Mutations in a nanobody directed at a GYD domain-containing protein

This site on the GYD domain-containing protein asks a binder to handle charge and nonpolar surface together. Its helices and an adjoining loop and strand place glutamates, arginines and lysines among valine, leucine and methionine side chains, so covering the greasy patches also means accommodating their charged neighbours.

Target sequence: MATYVMLTNLTDEGRKTVKANPKRLKEVNKEVEAMGVKILAQYALLGPYDFINILEAPDNKTITKVALELGSRGTLQTMTMAAMPVDELSE

Starting nanobody (VHH): QVQLQESGGGLVMTGGSLRLSCAVSGRTFSIAAMAWFRQAPGKEREFVSGMGLVTGFTYSADSVKDRFTISRDKTKNTVYLQMNSLKPEDTAVYYCAAMDKSRLGFMASSDIYDYWGQGTQVTVSS

Co-folded model of the target and the binder:
């Protein structure tokens, strides 16, 4: 299992959906988890991105599929980074 | 603009198999996901199995995940549901559904699907 940071932005269509049906954000989390990704933490942000997600996934292929599925719907755009606990660097 | 036509339903004995087909026509390039739902008499429509069309990711309800498999033939614009080890409780009308790209939500939730077929009856006898 590896750790990832995923920054997301709602598109115009995504913002309309959230305004009309706010619980749709939580439904997206269910889909991410159905794809084999665990959401460790999630925060709404101020600034150039709308959300940060700290994710755990078995490999890069899994996280890439999540990013493609989410982006394919035209409601979110994502930027994903591989991450690790800082303590692992001291070995 | 998108039309869905189910086929392959029928009567089958307990333990038997069926393969449902969903033919997709119209403006299919905007479809992000497809799914099968079912509705038994007197019950609410429930999710069976779904597929994300960009990555091929599949997700199935716990009650069927070891017995039913969703698949796709890209060359024929057709989505299939292979149903094995059928039980009487699988008796229902099975619906194919398609989700437009502009939806935010979970593929197991029926309210995000824009297009629905007319349904095909599956009856599993003892």
């Amino acid at each position: 299992m590896a750790t990832y940071v995923m920054l997301t932005n709602l598109t115009d269509e995504g913002r309309k959906t959230v305004k009309a049906n706010p619980k749709r954000l939580k439904e997206v989390n269910k889909e991410v988890e159905a794809m084999g990704v665990k959401i460790l933490a999630q925060y709404a942000l101020l600034g150039p991105y709308d959300f940060i997600n700290i994710l755990e996934a078995p490999d890069n292929k899994t996280i890439t599929k999540v990013a493609l599925e989410l982006g394919s719907r035209g409601t979110l755009q994502t930027m994903t980074m591989a991450a690790m606990p800082v303590d692992e660097l001291s070995e | 603009q998108v039309q869905l036509q189910e086929s392959g339903g029928g009567l089958v004995m307990t333990g038997g198999s069926l393969r449902l087909s969903c033919a997709v026509s119209g403006r299919t390039f905007s479809i992000a996901a497809m799914a099968w739902f079912r509705q038994a008499p007197g019950k609410e429509r429930e999710f069976v199995s779904g597929m994300g069309l960009v990555t091929g990711f599949t997700y199935s309800a716990d009650s069927v995940k070891d017995r039913f498999t969703i698949s796709r033939d890209k060359t024929k614009n057709t989505v299939y549901l292979q149903m094995n080890s059928l039980k009487p409780e699988d008796t229902a009308v099975y619906y194919c559904a398609a989700m437009d790209k502009s939806r935010l939500g979970f593929m197991a939730s029926s309210d995000i699907y824009d297009y629905w077929g007319q349904g095909t009856q599956v009856t599993v006898s003892s």

All structures and outcomes here come from computational prediction, and none from an experiment. Numbering is sequential along each chain, with no antibody scheme applied. Each round modifies the working design, the best found up to that point.

Round 1. The mutation is L to I at position 104 in CDR3. The leucine rests against target T17, R24, V28, T75 and L76, and its backbone hydrogen-bonds to R24. In predicted affinity, the variant comes out far behind the working design, and no reliable binding mode emerges. Isoleucine is equally hydrophobic but branches nearer the backbone, so this pocket probably selects for shape.

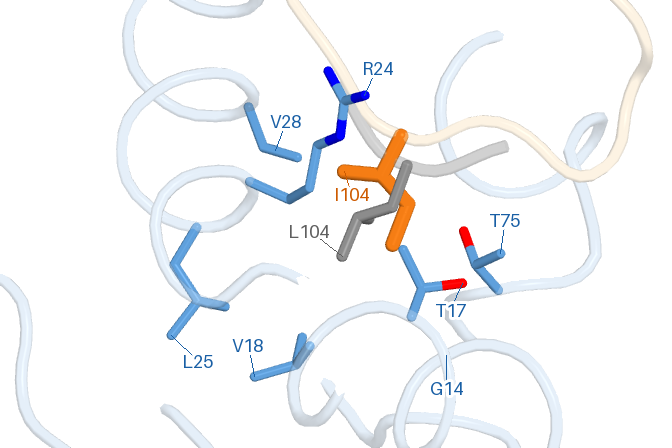
L to I at position 104 beside target T17, V18, R24, L25, V28 and T75, with the old side chain gray, the new one orange and target residues blue, as in all close-ups. Only one of the repeated predictions is pictured each time, with dashes for its possible hydrogen bonds; some don't hold up in repeat predictions, and the text doesn't count them.

Round 2. T to P at position 55 replaces a CDR2 threonine that touches target K65 and E69 and hydrogen-bonds to E69, including through its backbone. The mutation greatly weakens the predicted association and leaves the docking uncertain. Proline has neither a hydroxyl nor a backbone NH to offer the glutamate, which plausibly explains the loss.

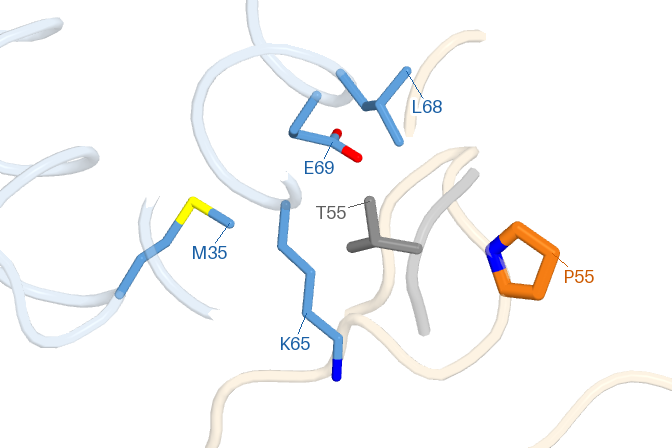
T to P at position 55, with target M35, K65, L68 and E69.

Round 3. F to L at position 57 removes a CDR2 ring that lies against target E31, A34 and M35. The variant is modelled as a severely compromised binder, with no trustworthy placement. Leucine may cover this helical surface less well while offering no polar interaction in compensation.

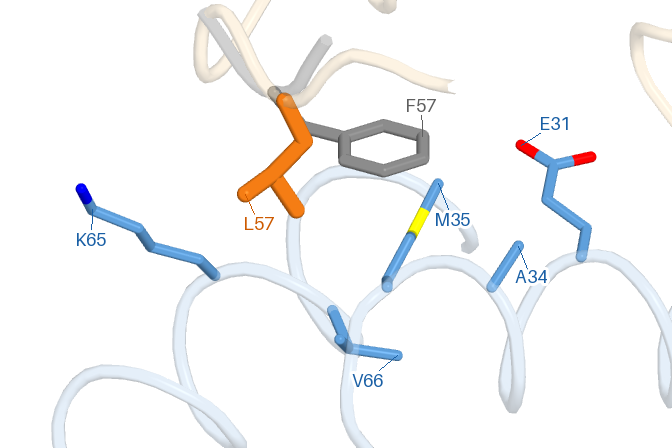
F to L at position 57, with target E31, A34, M35, K65 and V66.

Round 4. Consider F to Y at position 57 together with S to G at position 102. The phenylalanine contacts target E31, A34 and M35, while the CDR3 serine forms a backbone-to-backbone hydrogen bond with target R73. Predicted affinity is raised, and both mutations enter the working design. The new residues keep those contacts, although binder K101 stops touching R73. A hydroxyl may suit the acidic surroundings, or glycine may ease the loop's geometry, but the two effects cannot be separated.

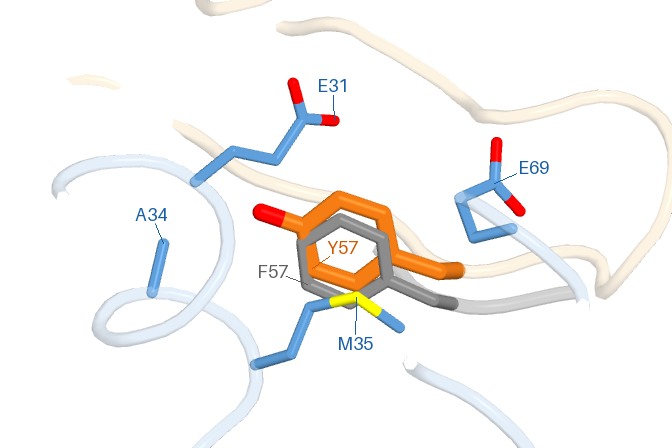
F to Y at position 57, with target E31, A34, M35 and E69.

Round 5. Y to E at position 57 puts an acid in place of the ring covering target E31, A34 and M35. Computed affinity is roughly maintained, and the working design keeps tyrosine. The glutamate trades those contacts for a salt bridge with target K65, while binder D111 loses its salt bridges to target K23 and R24. A ring is thus not obligatory here, perhaps because charge pairing offsets the lost packing.

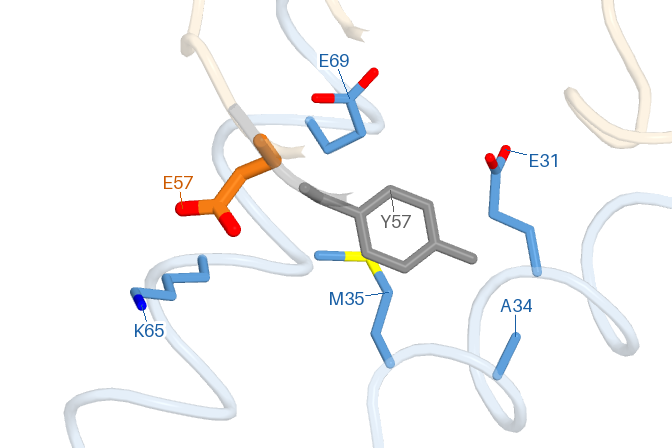
Y to E at position 57, with target E31, A34, M35, K65 and E69.

Round 6. I to G at position 112 deletes a CDR3 side chain that leans on target R24. Under this mutation, expected affinity goes down. Glycine only grazes R24, binder R103 approaches that like-charged arginine, and binder Y57 loses contact with target E31. The isoleucine may both cover R24 and steady the loop.

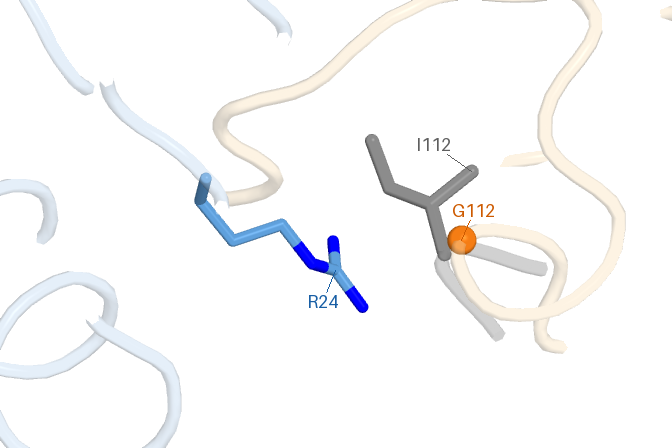
I to G at position 112, with target R24.

Round 7. D to S at position 100 alters a CDR3 residue with no consistent target contact. The variant comes out ahead in predicted affinity and becomes the working design. Serine makes no steady contact either, but binder L104 now reaches target L25 and binder M107 gains packing against target E31, while binder D111 loses its salt bridge to R24. The benefit is probably indirect, arising from how the loop settles.

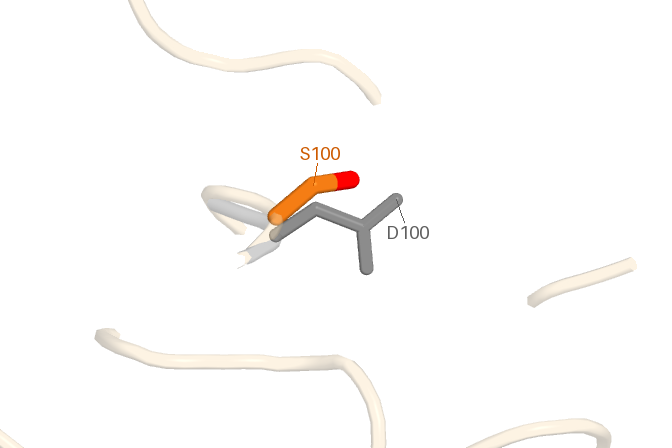
D to S at position 100, with no target residue near enough to draw.

Round 8. G to T at position 105 is paired with D to T at position 111, both in CDR3. The glycine backbone hydrogen-bonds to target R73, and the aspartate only brushes target R24. The pair sharply weakens the modelled association, leaving no dependable complex. A branched side chain may crowd the space around position 105, although the second mutation could also contribute.

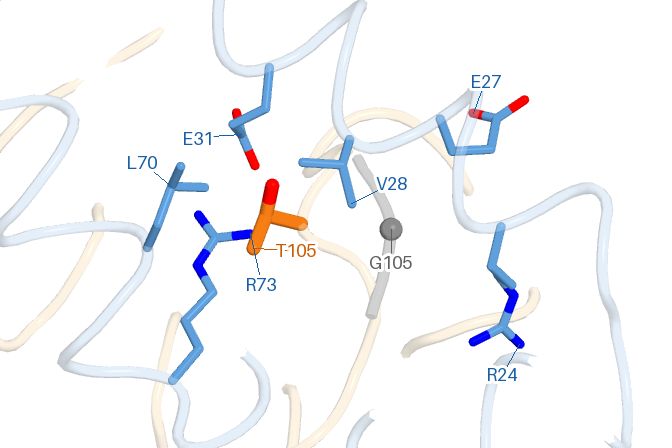
G to T at position 105, with the variant overlaid on the earlier design's pose beside target R24, E27, V28, E31, L70 and R73.

Round 9. D to N at position 111 and I to K at position 112 change two residues that now make only glancing contact with target R24. The variant is predicted to be a much poorer binder, and its placement is unresolved. Removing a negative charge and adding a positive one beside an arginine could cause repulsion, but neither mutation is tested alone.

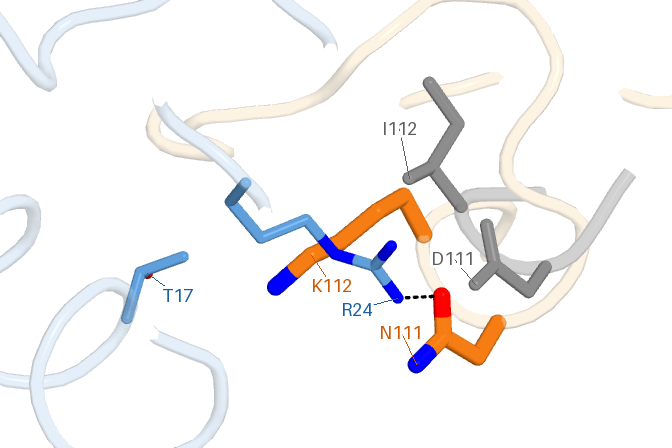
I to K at position 112 and D to N at position 111, with target T17 and R24.

Round 10. Consider G to A at position 105 with S to G at position 109. The glycine's backbone bonds to target R73, and the CDR3 serine hydrogen-bonds to target E27. Predicted affinity is greatly lowered, with no convincing arrangement of the two chains. As in round 8, position 105 may have no room for a side chain, but losing the serine hydroxyl is an equally open explanation.

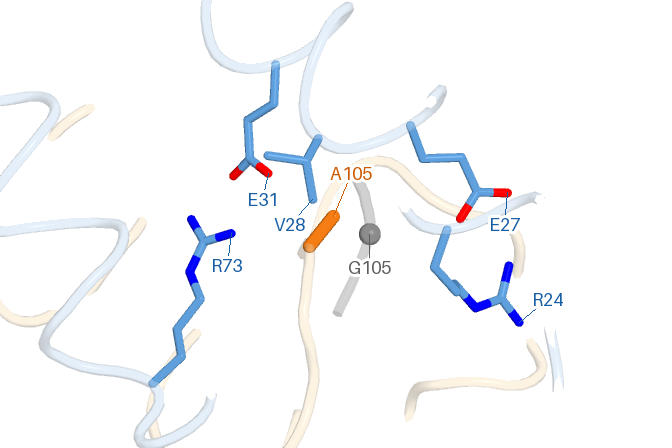
G to A at position 105, with target R24, E27, V28, E31 and R73.

Round 11. F to D at position 106 replaces a CDR3 ring spread across target E27, K30, E31 and A34. Computed affinity decreases steeply, and the binder finds no reliable position. Aspartate offers little surface to this helix and would bring a negative charge near two glutamates, both likely penalties.

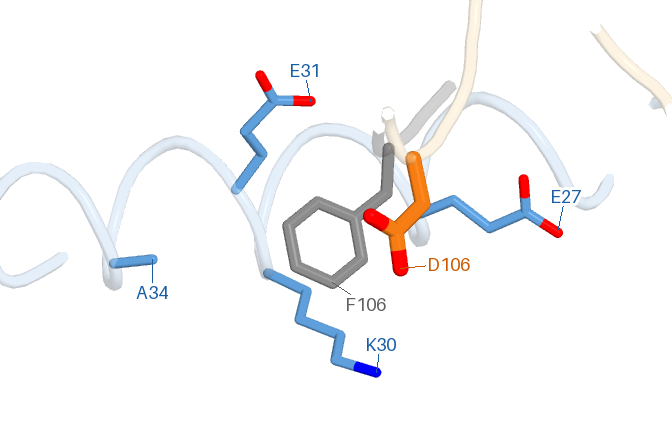
F to D at position 106, with target E27, K30, E31 and A34.

Round 12. Y to Q at position 57 accompanies F to W at position 106. The tyrosine now hydrogen-bonds to target E31 and packs against E31, M35 and E69, while the phenylalanine covers E27, K30, E31 and A34. Under these mutations, expected affinity goes far down. Tryptophan keeps all the phenylalanine's partners, but glutamine retains only M35, and binder L104 loses target L76. Glutamine supplies neither a ring nor a salt bridge, which may matter, though the bulkier tryptophan could share the blame.

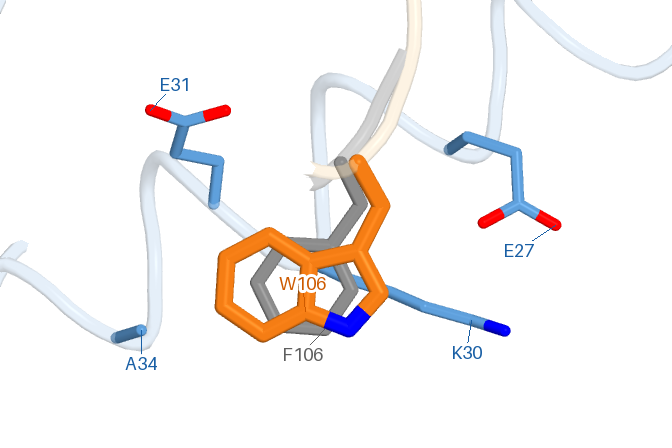
F to W at position 106, with target E27, K30, E31 and A34.

Round 13. L to Y at position 53 changes a CDR2 residue that has no lasting contact with the target. Its predicted affinity comes out ahead of the working design's, and the mutation is carried forward. Tyrosine also makes no steady contact, and binder L104 loses its packing against target L76. The contacts do not explain this gain.

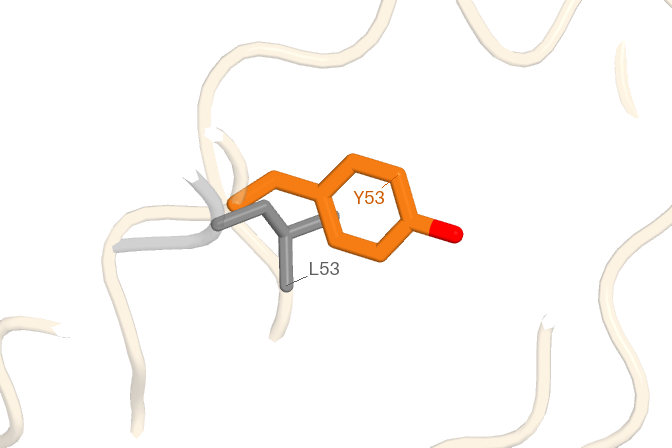
L to Y at position 53, with no target residue close enough to show.

Round 14. Y to I at position 59 in CDR2 is combined with F to I at position 106. The tyrosine touches target A34, and the phenylalanine lies over E27, K30, E31 and A34. The combination greatly weakens the predicted association, and no credible binding mode remains. Two branched side chains may fit the helix less well than two flat rings, but their individual contributions are unknown.

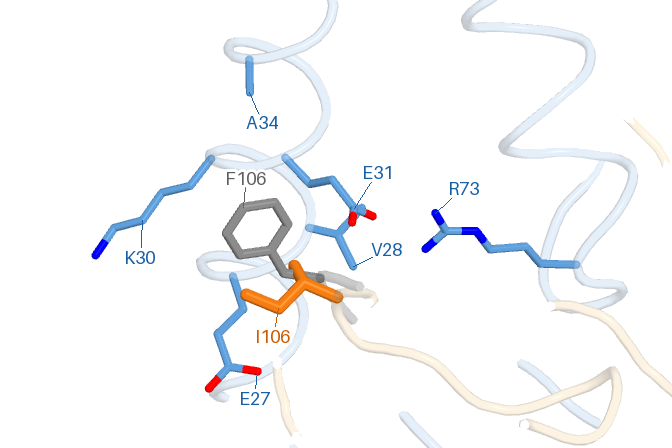
F to I at position 106, with target E27, V28, K30, E31, A34 and R73.

Round 15. M to E at position 107 replaces a CDR3 methionine that packs against target E31 and hydrogen-bonds to it through the backbone. The variant is modelled as a badly compromised binder. Glutamate keeps both contacts and adds a salt bridge to target R73, but sits close to the negative charges of E31 and E69. Binder Y57 loses its contacts with those two residues, and binder D111 nears target E27. Repulsion probably outweighs the new ion pair.

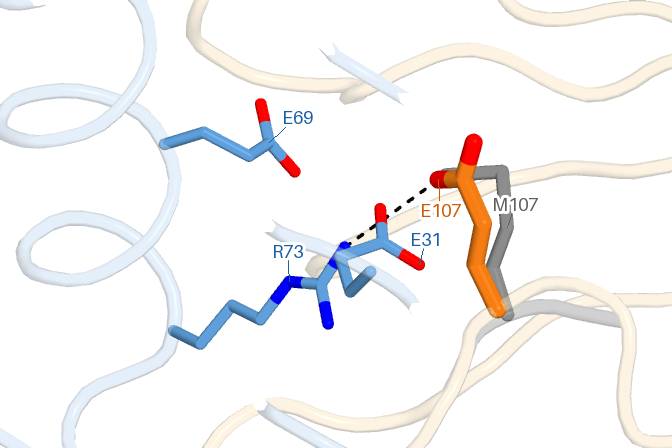
M to E at position 107, with target E31, E69 and R73.

Round 16. Consider Y to L at position 59, where the tyrosine rests on target A34. Predicted affinity is neither appreciably raised nor lowered, and the working design is unchanged. Leucine only skims target E31 and A34, while binder F106 loses packing against A34 and binder M107 against E31. This tolerance suggests that the ring at 59 is dispensable and that position 106 may have mattered more in round 14.

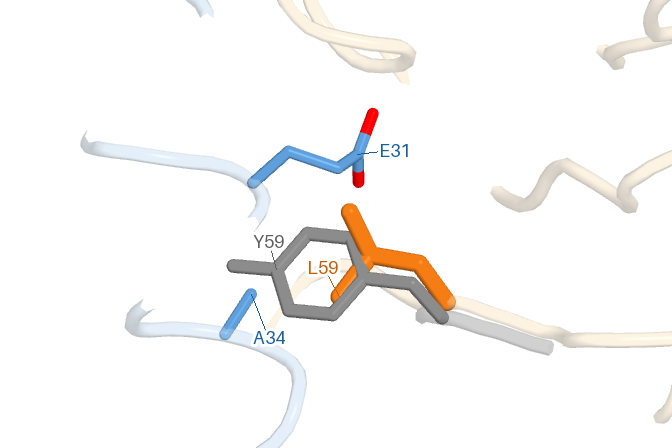
Y to L at position 59, with target E31 and A34.

The best design overall is that of round 13, carrying Y53, Y57, S100 and G102. Its interface is modelled with confidence, and its predicted binding is far better than that of the starting nanobody.

Final sequence: QVQLQESGGGLVMTGGSLRLSCAVSGRTFSIAAMAWFRQAPGKEREFVSGMGYVTGYTYSADSVKDRFTISRDKTKNTVYLQMNSLKPEDTAVYYCAAMSKGRLGFMASSDIYDYWGQGTQVTVSS

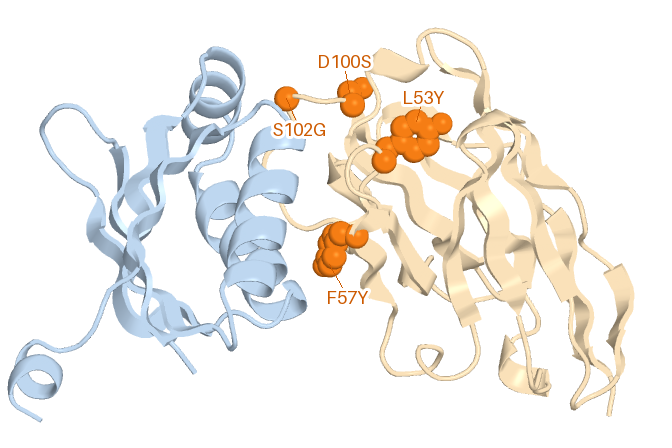
The final complex, with the target pale blue, the binder pale orange and side chains that differ from the start as orange spheres.

The predictions favor an interface built on CDR3 and supported by CDR2. Binder position 104 wants leucine's shape among target T17, R24, V28 and T75, position 106 a phenylalanine across the helix from E27 to A34, and position 107 an uncharged side chain such as methionine beside E31. Threonine at 55 supplies hydrogen bonding to target E69, and isoleucine at 112 covers R24. Tyrosine at 57 suits E31 and M35, although glutamate paired with K65 does about as well, and position 59 accepts tyrosine or leucine. Away from direct contact, Y53 and S100 are preferred.

Binder G102 and G105 hold target R73 through backbone hydrogen bonds, and S109 bonds to E27; all are worth keeping, though they were changed only alongside other mutations. The predictions disfavor isoleucine at 104, proline at 55, leucine at 57, glycine at 112 and, at 106 or 107, an acid facing the target's glutamates.